# Fitting a minibinder to a histidine kinase surface

The surface our binder covers is mostly helical, with a nonpolar patch in one region, a pair of arginines in another, and a stretch where leucines mix with acidic side chains. It belongs to a signal transduction histidine kinase dimerisation/phosphoacceptor domain-containing protein from Actinomycetota.

Here is the target: MLLALEDTTTAVVAHGLLNSMAAVSGTATSLLDHWELFTDDPQLARELLQRIVRQVKMASGVLEDLVRGLPPQVASALAAIER

And here is our starting minibinder, 94 residues long: MPSVERLAKRVLKKMRKSPKLSKEEALNYVQVVLEKLLDEYIKIEMPGSPPSSFAAMLLNNYLNSKLSEKIKDTDDPEEMLSIAFEVFEENVLN

Predicted complex (target, then binder):
């Protein structure tokens, strides 16, 4: 388990999370830099906010999966708590 | 997908009104469209069985990498958006 997290899987996950954070940051920056968007094109502003929500949900889901993929003794303890 | 077509038109209009838009900012706008297209496709084609968050992340990363690679040679917002639809079609529909 720990060795796989330090190999290619860890790099892919870290890269994906960084990409999601960059997407959130860039989208939020666009909204802040173009504040008139909320009044001039509220539908586009809504779509940008929805992208932020999607990226956060995707990143959060991956993090939850990583927690559940911990060593068996830790995974068993987490499952017992969630029941 | 009418909702994605409407979004693409709104993004195109915004990009055309923003002449100081960097390539990075343009890419972010085009990514909004590509990601919406993928989101709507999943809702239509996989309503009871969506991909895992990890699978979604891998696909999102792959499509955005292809998009980033293909838009390097253009500064035209309309062409960038056309490339986004092309990337989706070539890698998701085929």
């Amino acid at each position: 388990m720990l060795l796989a997290l330090e190999d290619t899987t860890t790099a892919v996950v870290a890269h994906g999370l960084l990409n999601s954070m960059a997407a959130v940051s860039g989208t939020a920056t666009s909204l802040l830099d173009h504040w008139e968007l909320f009044t001039d094109d509220p539908q586009l502003a809504r779509e940008l906010l929805q992208r932020i929500v999607r990226q956060v949900k995707m990143a959060s889901g991956v993090l939850e999966d990583l927690v559940r993929g911990l060593p068996p003794q830790v995974a068993s303890a987490l499952a017992a708590i969630e029941r | 997908m009418p909702s994605v077509e409407r979004l693409a038109k709104r993004v195109l209009k915004k990009m055309r009104k923003s002449p100081k838009l960097s390539k990075e900012e343009a890419l972010n706008y085009v990514q909004v469209v590509l990601e919406k297209l993928l989101d709507e496709y999943i809702k239509i084609e996989m309503p009871g069985s969506p991909p895992s968050s990890f699978a979604a992340m891998l696909l999102n990363n792959y499509l955005n990498s292809k998009l980033s690679e293909k838009i390097k040679d253009t500064d035209d917002p309309e062409e960038m958006l056309s490339i986004a639809f092309e990337v989706f079609e070539e890698n998701v529909l085929n």

Helix 1 of the binder lies near target L37, D41 and L44. Helix 2 crosses target L48, R51 and R54, and helix 3 covers target V13, M58 and V62. All the structures are modeled, so every effect on binding is a prediction, not a measurement.

Each step makes a replacement in the current lead, the best design so far, and we carry it forward only if it improves the prediction.

## Step 1: N64->D

With N64->D in place, the binder is predicted to outperform the starting design. On helix 3, the asparagine has no lasting contact with the target, while the aspartate just grazes target R51. Binder Y29 also settles against target L48. A negative charge near an arginine plausibly helps, though so light a contact is thin evidence. This becomes the current lead.

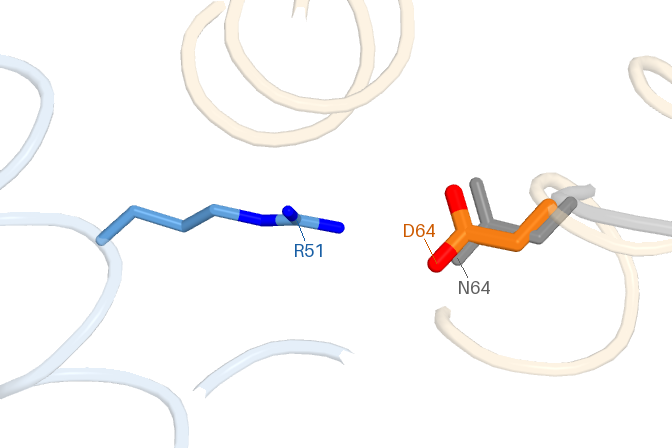
N64->D beside target R51, with the old side chain gray, the new one orange and target residues blue. Dashes in these pictures mark polar contacts in a single prediction; the text goes by what most predictions agree on, which may be fewer bonds.

## Step 2: E25->D

As a result of E25->D, predicted affinity toward the target is lost. This helix 2 glutamate sits near a like charge, target D33. The shorter aspartate hydrogen-bonds to target S30 and H34, while binder K14 lets go of target H34 and E36. With gains as well as losses, the contacts don't clearly explain the decline.

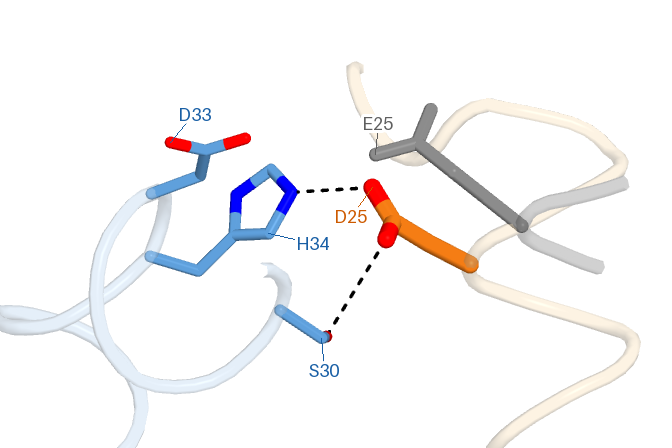
E25->D with target S30, D33 and H34.

## Step 3: E35->D

Following E35->D, modeled binding is sharply reduced. From helix 2, the glutamate forms a salt bridge with target R51 and a hydrogen bond with target Q55. Aspartate pairs with both R51 and R54 of the target, but the Q55 bond disappears and the binder shifts. The charge is unchanged, which suggests that reach matters here.

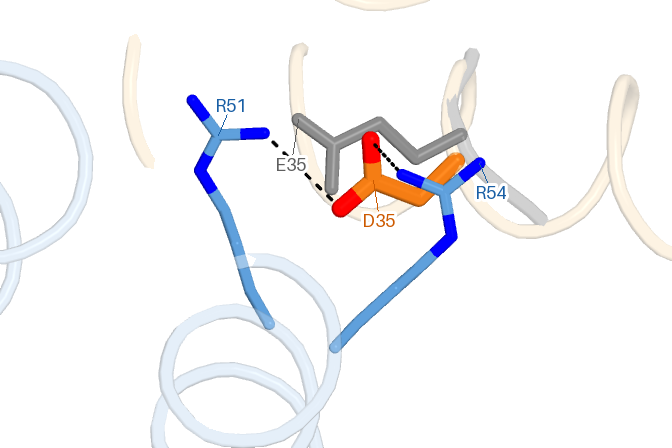
E35->D near target R51 and R54, with the old binder laid onto the new pose.

## Step 4: F54->M

With F54->M, the modeled binder appears to hold the target just as tightly. The phenylalanine on helix 3 rests on target V12 and V13, and methionine lies against V13 and V62. A flexible nonpolar chain seems able to stand in for the ring. With nothing gained overall, we keep F54.

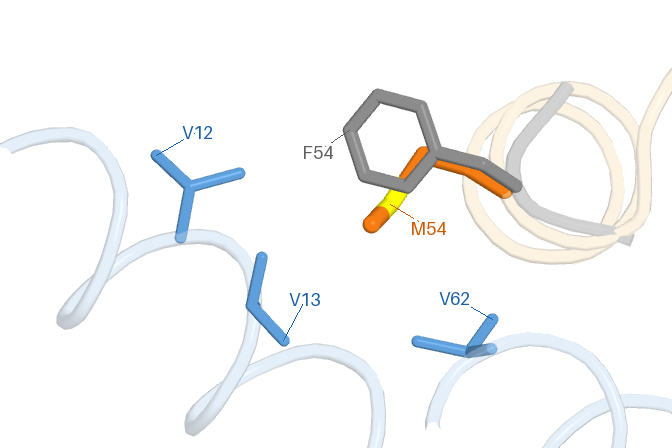
F54->M among target V12, V13 and V62.

## Step 5: A56->I

We check A56->I in silico, and it looks like a wash. Alanine and isoleucine both lean on target M58 from helix 3. The larger, branched side chain finds no additional partner, which may be why the extra bulk earns nothing.

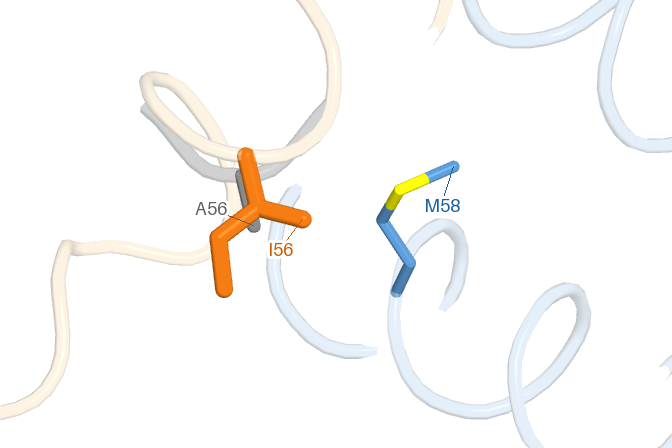
A56->I against target M58.

## Step 6: F54->L

We assess F54->L, and the binder is predicted to perform like the current lead. Leucine trades the ring's contacts with target V12 and V13 for target V62 and L78. Three different nonpolar residues now fare alike here, so this patch probably cares little about exact shape.

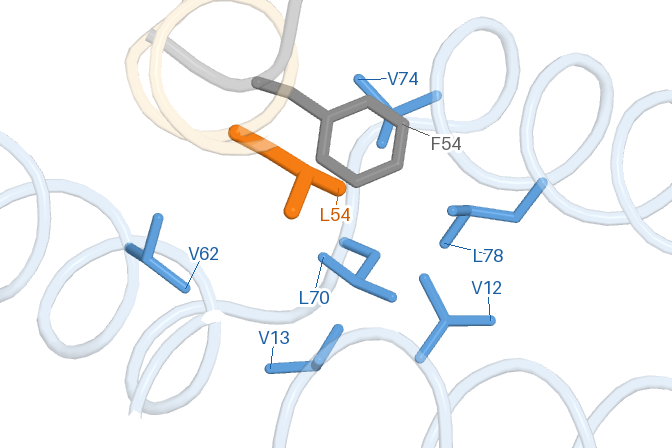
F54->L with target V12, V13, V62, L70, V74 and L78.

## Step 7: R10->Y

With R10->Y in place, the binder is predicted to fall far below the current lead. The helix 1 arginine touches target D41 and Q43 and forms a salt bridge with D41. Tyrosine keeps both neighbors, hydrogen-bonds to D41 and adds target L44, but it is neutral. The extra packing apparently cannot replace the charge pair.

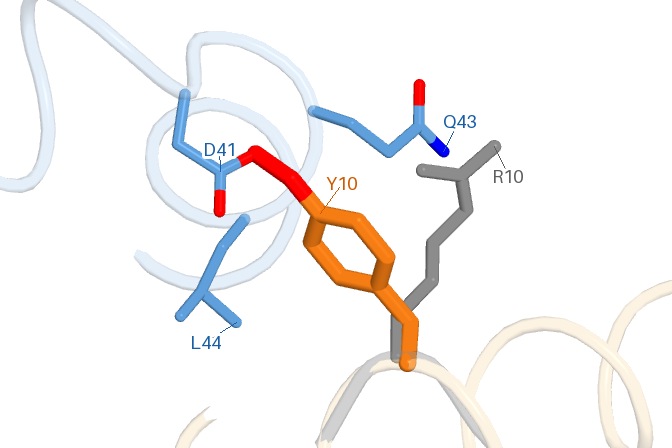
R10->Y near target D41, Q43 and L44, with the old binder laid onto the new pose.

## Step 8: L7->H

As a result of L7->H, a great deal of predicted affinity is lost. Leucine on helix 1 lies against target E47. With histidine, the binder cannot be placed reliably, so we have no new contacts to read. A polar ring may simply fit poorly where an aliphatic chain sits.

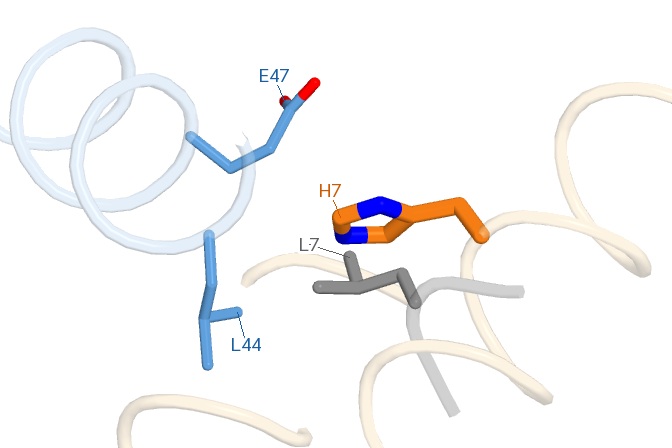
L7->H beside target L44 and E47.

## Step 9: E35->Q

Following E35->Q, computed binding is greatly reduced. Glutamine has the length of glutamate and hydrogen-bonds to target R51 and Q55, but it cannot form the salt bridge to R51. Recall that aspartate keeps the charge, gives up the length and also fares badly. Together they suggest that this position needs both.

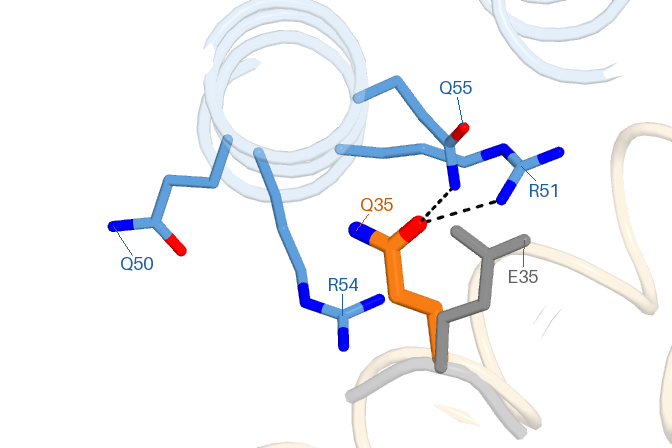
E35->Q with target Q50, R51, R54 and Q55.

## Step 10: Y29->W

With Y29->W, the modeled binder appears to grip the target more tightly. Tyrosine on helix 2 rests on target L48. Tryptophan instead spreads across target S30, H34, L37 and F38 and hydrogen-bonds to S30, while binder K14 moves from target H34 toward D41. The broad indole ring likely fills this partly aromatic site better. The current lead now carries N64->D/Y29->W.

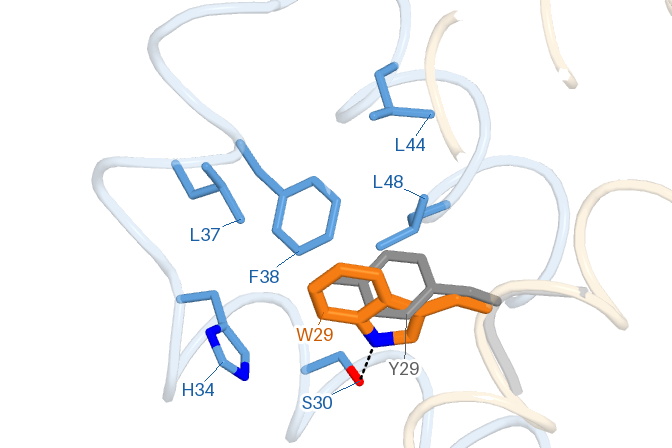
Y29->W among target S30, H34, L37, F38, L44 and L48.

## Step 11: E35->R

Checked in silico, E35->R looks like a major downgrade. The glutamate's partners are target R51 and Q55, and with arginine no trustworthy arrangement of the complex emerges. We can infer a cause from the charges: a positive side chain would face target R51 and R54, turning attraction into repulsion.

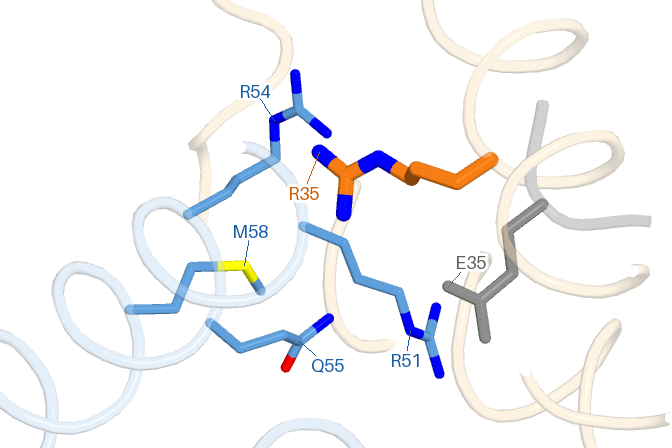
E35->R with target R51, R54, Q55 and M58.

## Step 12: M57->L

We assess M57->L, and the binder is predicted to underperform the current lead. Both side chains reach from helix 3 to target G16, M58 and V62, so the contacts alone offer no explanation. Perhaps unbranched methionine settles more easily over the glycine than forked leucine does.

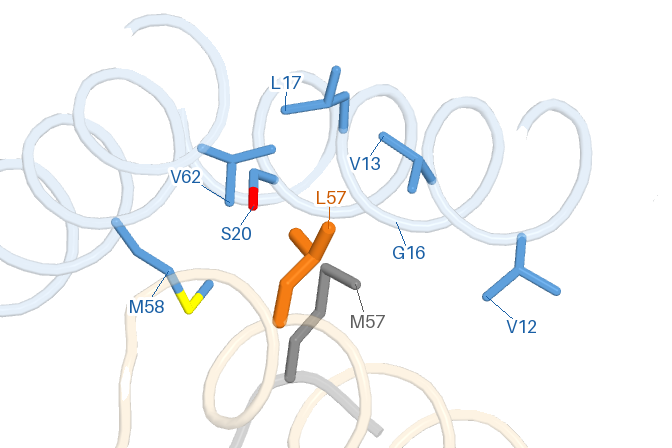
M57->L amid target residues including G16, M58 and V62.

## Step 13: W29->F

With W29->F in place, the binder is expected to trail the current lead. Tryptophan covers target S30, H34, L37 and F38, whereas phenylalanine only brushes S30 and H34 and has no side-chain donor for a hydrogen bond. Being aromatic seems insufficient when the ring is too small to span the site.

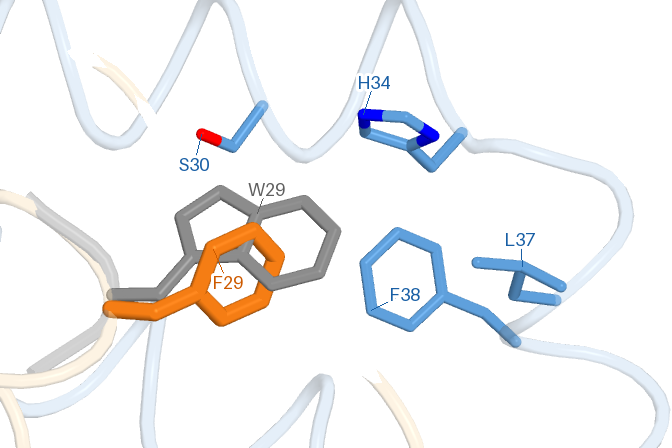
W29->F with target S30, H34, L37 and F38.

## Step 14: K14->M

As a result of K14->M, predicted affinity is neither gained nor lost. The helix 1 lysine touches target L37, D41 and L44 and hydrogen-bonds to the L37 backbone. Methionine lies on target H34, L37 and L44, so the shared contact with the leucines may be what counts. Notice that binder W29 loses its hydrogen bond to target S30 at no net cost. We stay with K14.

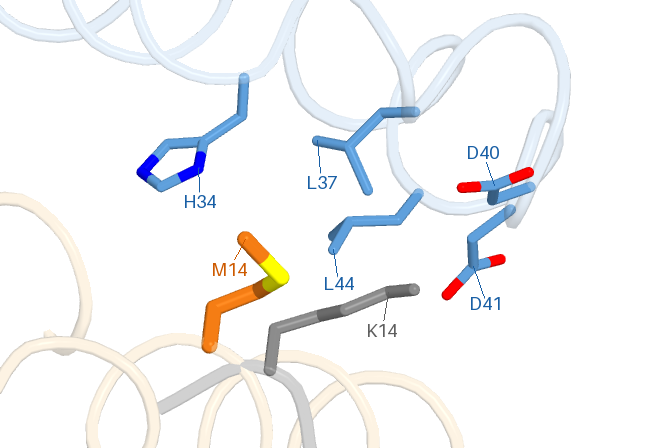
K14->M near target H34, L37, D40, D41 and L44.

## Step 15: V32->A

Following V32->A, modeled binding is reduced. Valine on helix 2 sits against target L48, while alanine touches target R51 instead, and some helix 1 contacts fall away too. Trimming the side chain probably leaves the leucine less well covered.

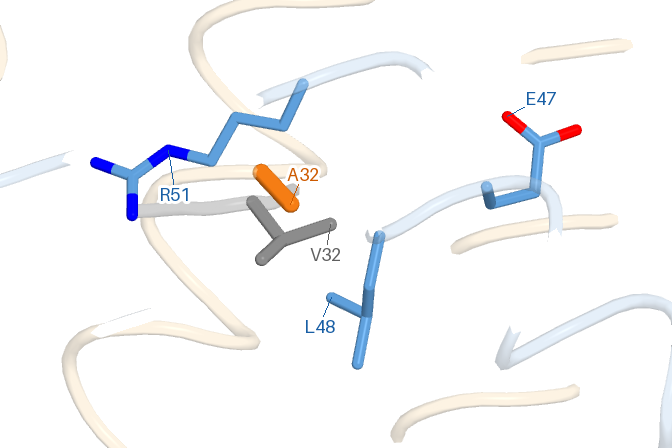
V32->A beside target E47, L48 and R51.

## Step 16: A56->R

With A56->R, the binder appears in the model to bind less tightly. Arginine meets target M58 just as alanine does, so the contacts don't account for the difference. Since isoleucine is tolerated here, the trouble may be a long, charged side chain with no acidic partner.

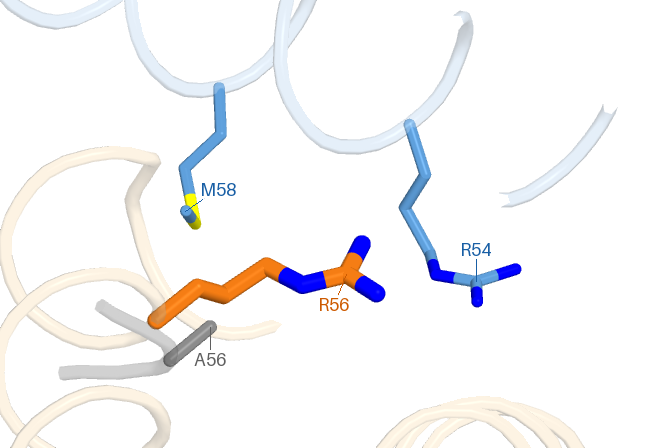
A56->R with target R54 and M58.

## Step 17: V11->S

We check V11->S in silico, and it looks like a steep downgrade. Both residues only skim target L44 from helix 1, which hardly explains so large a drop. Elsewhere, binder W29 leaves target S30 and picks up L48. Valine may support the binder's own helix packing in a way that small, polar serine cannot.

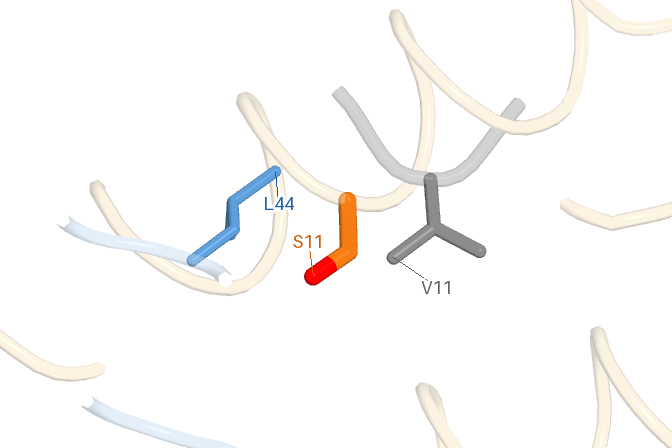
V11->S next to target L44.

## Step 18: N61->Q

We assess N61->Q, and the binder is computed to perform much like the current lead. Asparagine on helix 3 rests against target N19. The longer glutamine makes only glancing contact with target V12, H15, G16 and N19. Either amide seems acceptable, and N61 stays.

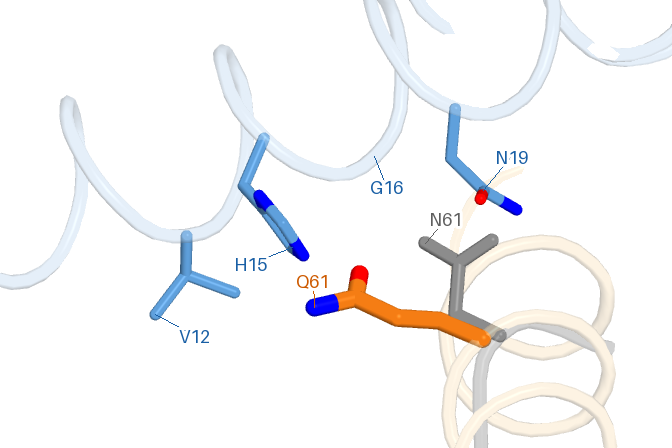
N61->Q near target V12, H15, G16 and N19.

## Step 19: W29->K

With W29->K in place, the binder is predicted to underperform the current lead by a wide margin. Lysine keeps the hydrogen bond to target S30 but gives up the ring's packing across target S30, H34, L37 and F38. Set beside tyrosine and phenylalanine, this points to broad coverage as tryptophan's main contribution.

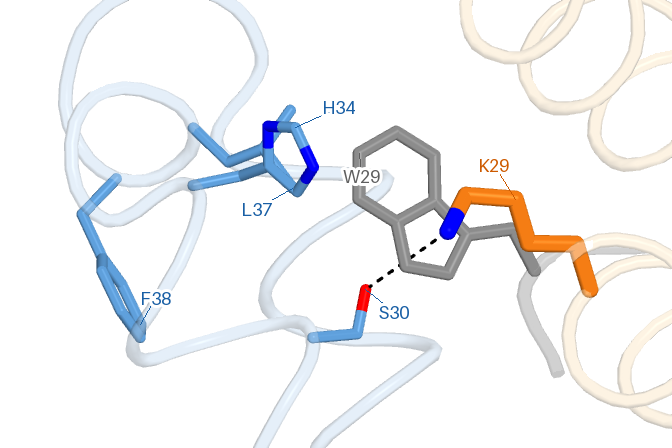
W29->K with target S30, H34, L37 and F38.

## The design with N64->D/Y29->W

Our best design overall carries N64->D/Y29->W. It is predicted to bind better than the start, and its interface is modeled with confidence.

Here is its sequence: MPSVERLAKRVLKKMRKSPKLSKEEALNWVQVVLEKLLDEYIKIEMPGSPPSSFAAMLLNNYLDSKLSEKIKDTDDPEEMLSIAFEVFEENVLN

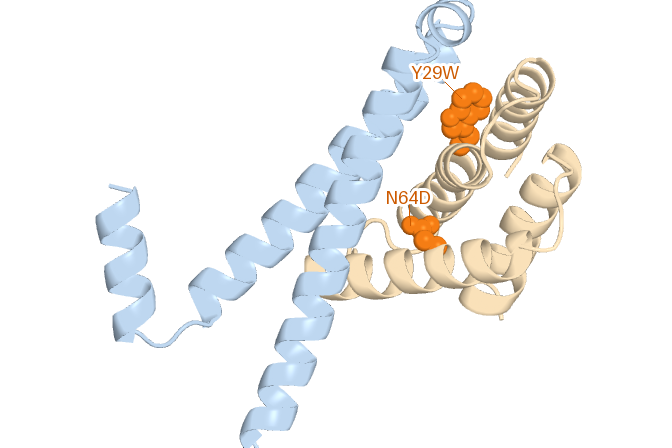
The whole final complex, with the target pale blue, the binder pale orange and the side chains of N64->D/Y29->W as orange spheres.

So what does this target want from a binder? On helix 2, the predictions favor tryptophan at 29 to cover target S30, H34, L37 and F38, and valine at 32 against target L48. At 35 they strongly favor glutamate, apparently for having both the charge to pair with target R51 and the reach for target Q55.

On helix 1, they favor leucine at 7, valine at 11 and arginine at 10 opposite target D41, while 14 accepts lysine or methionine. On helix 3, they prefer methionine at 57 over target G16, M58 and V62, and aspartate at 64 near target R51. There is more freedom at binder positions 54 and 56, where the nonpolar residues tried fare alike, and at 61, where either amide serves.

As for what to avoid in the binder, the predictions weigh most heavily against shortening, neutralizing or reversing the charge of E35, and against lysine at 29, tyrosine at 10, histidine at 7 and serine at 11. They also disfavor aspartate at 25, phenylalanine at 29, alanine at 32, arginine at 56 and leucine at 57.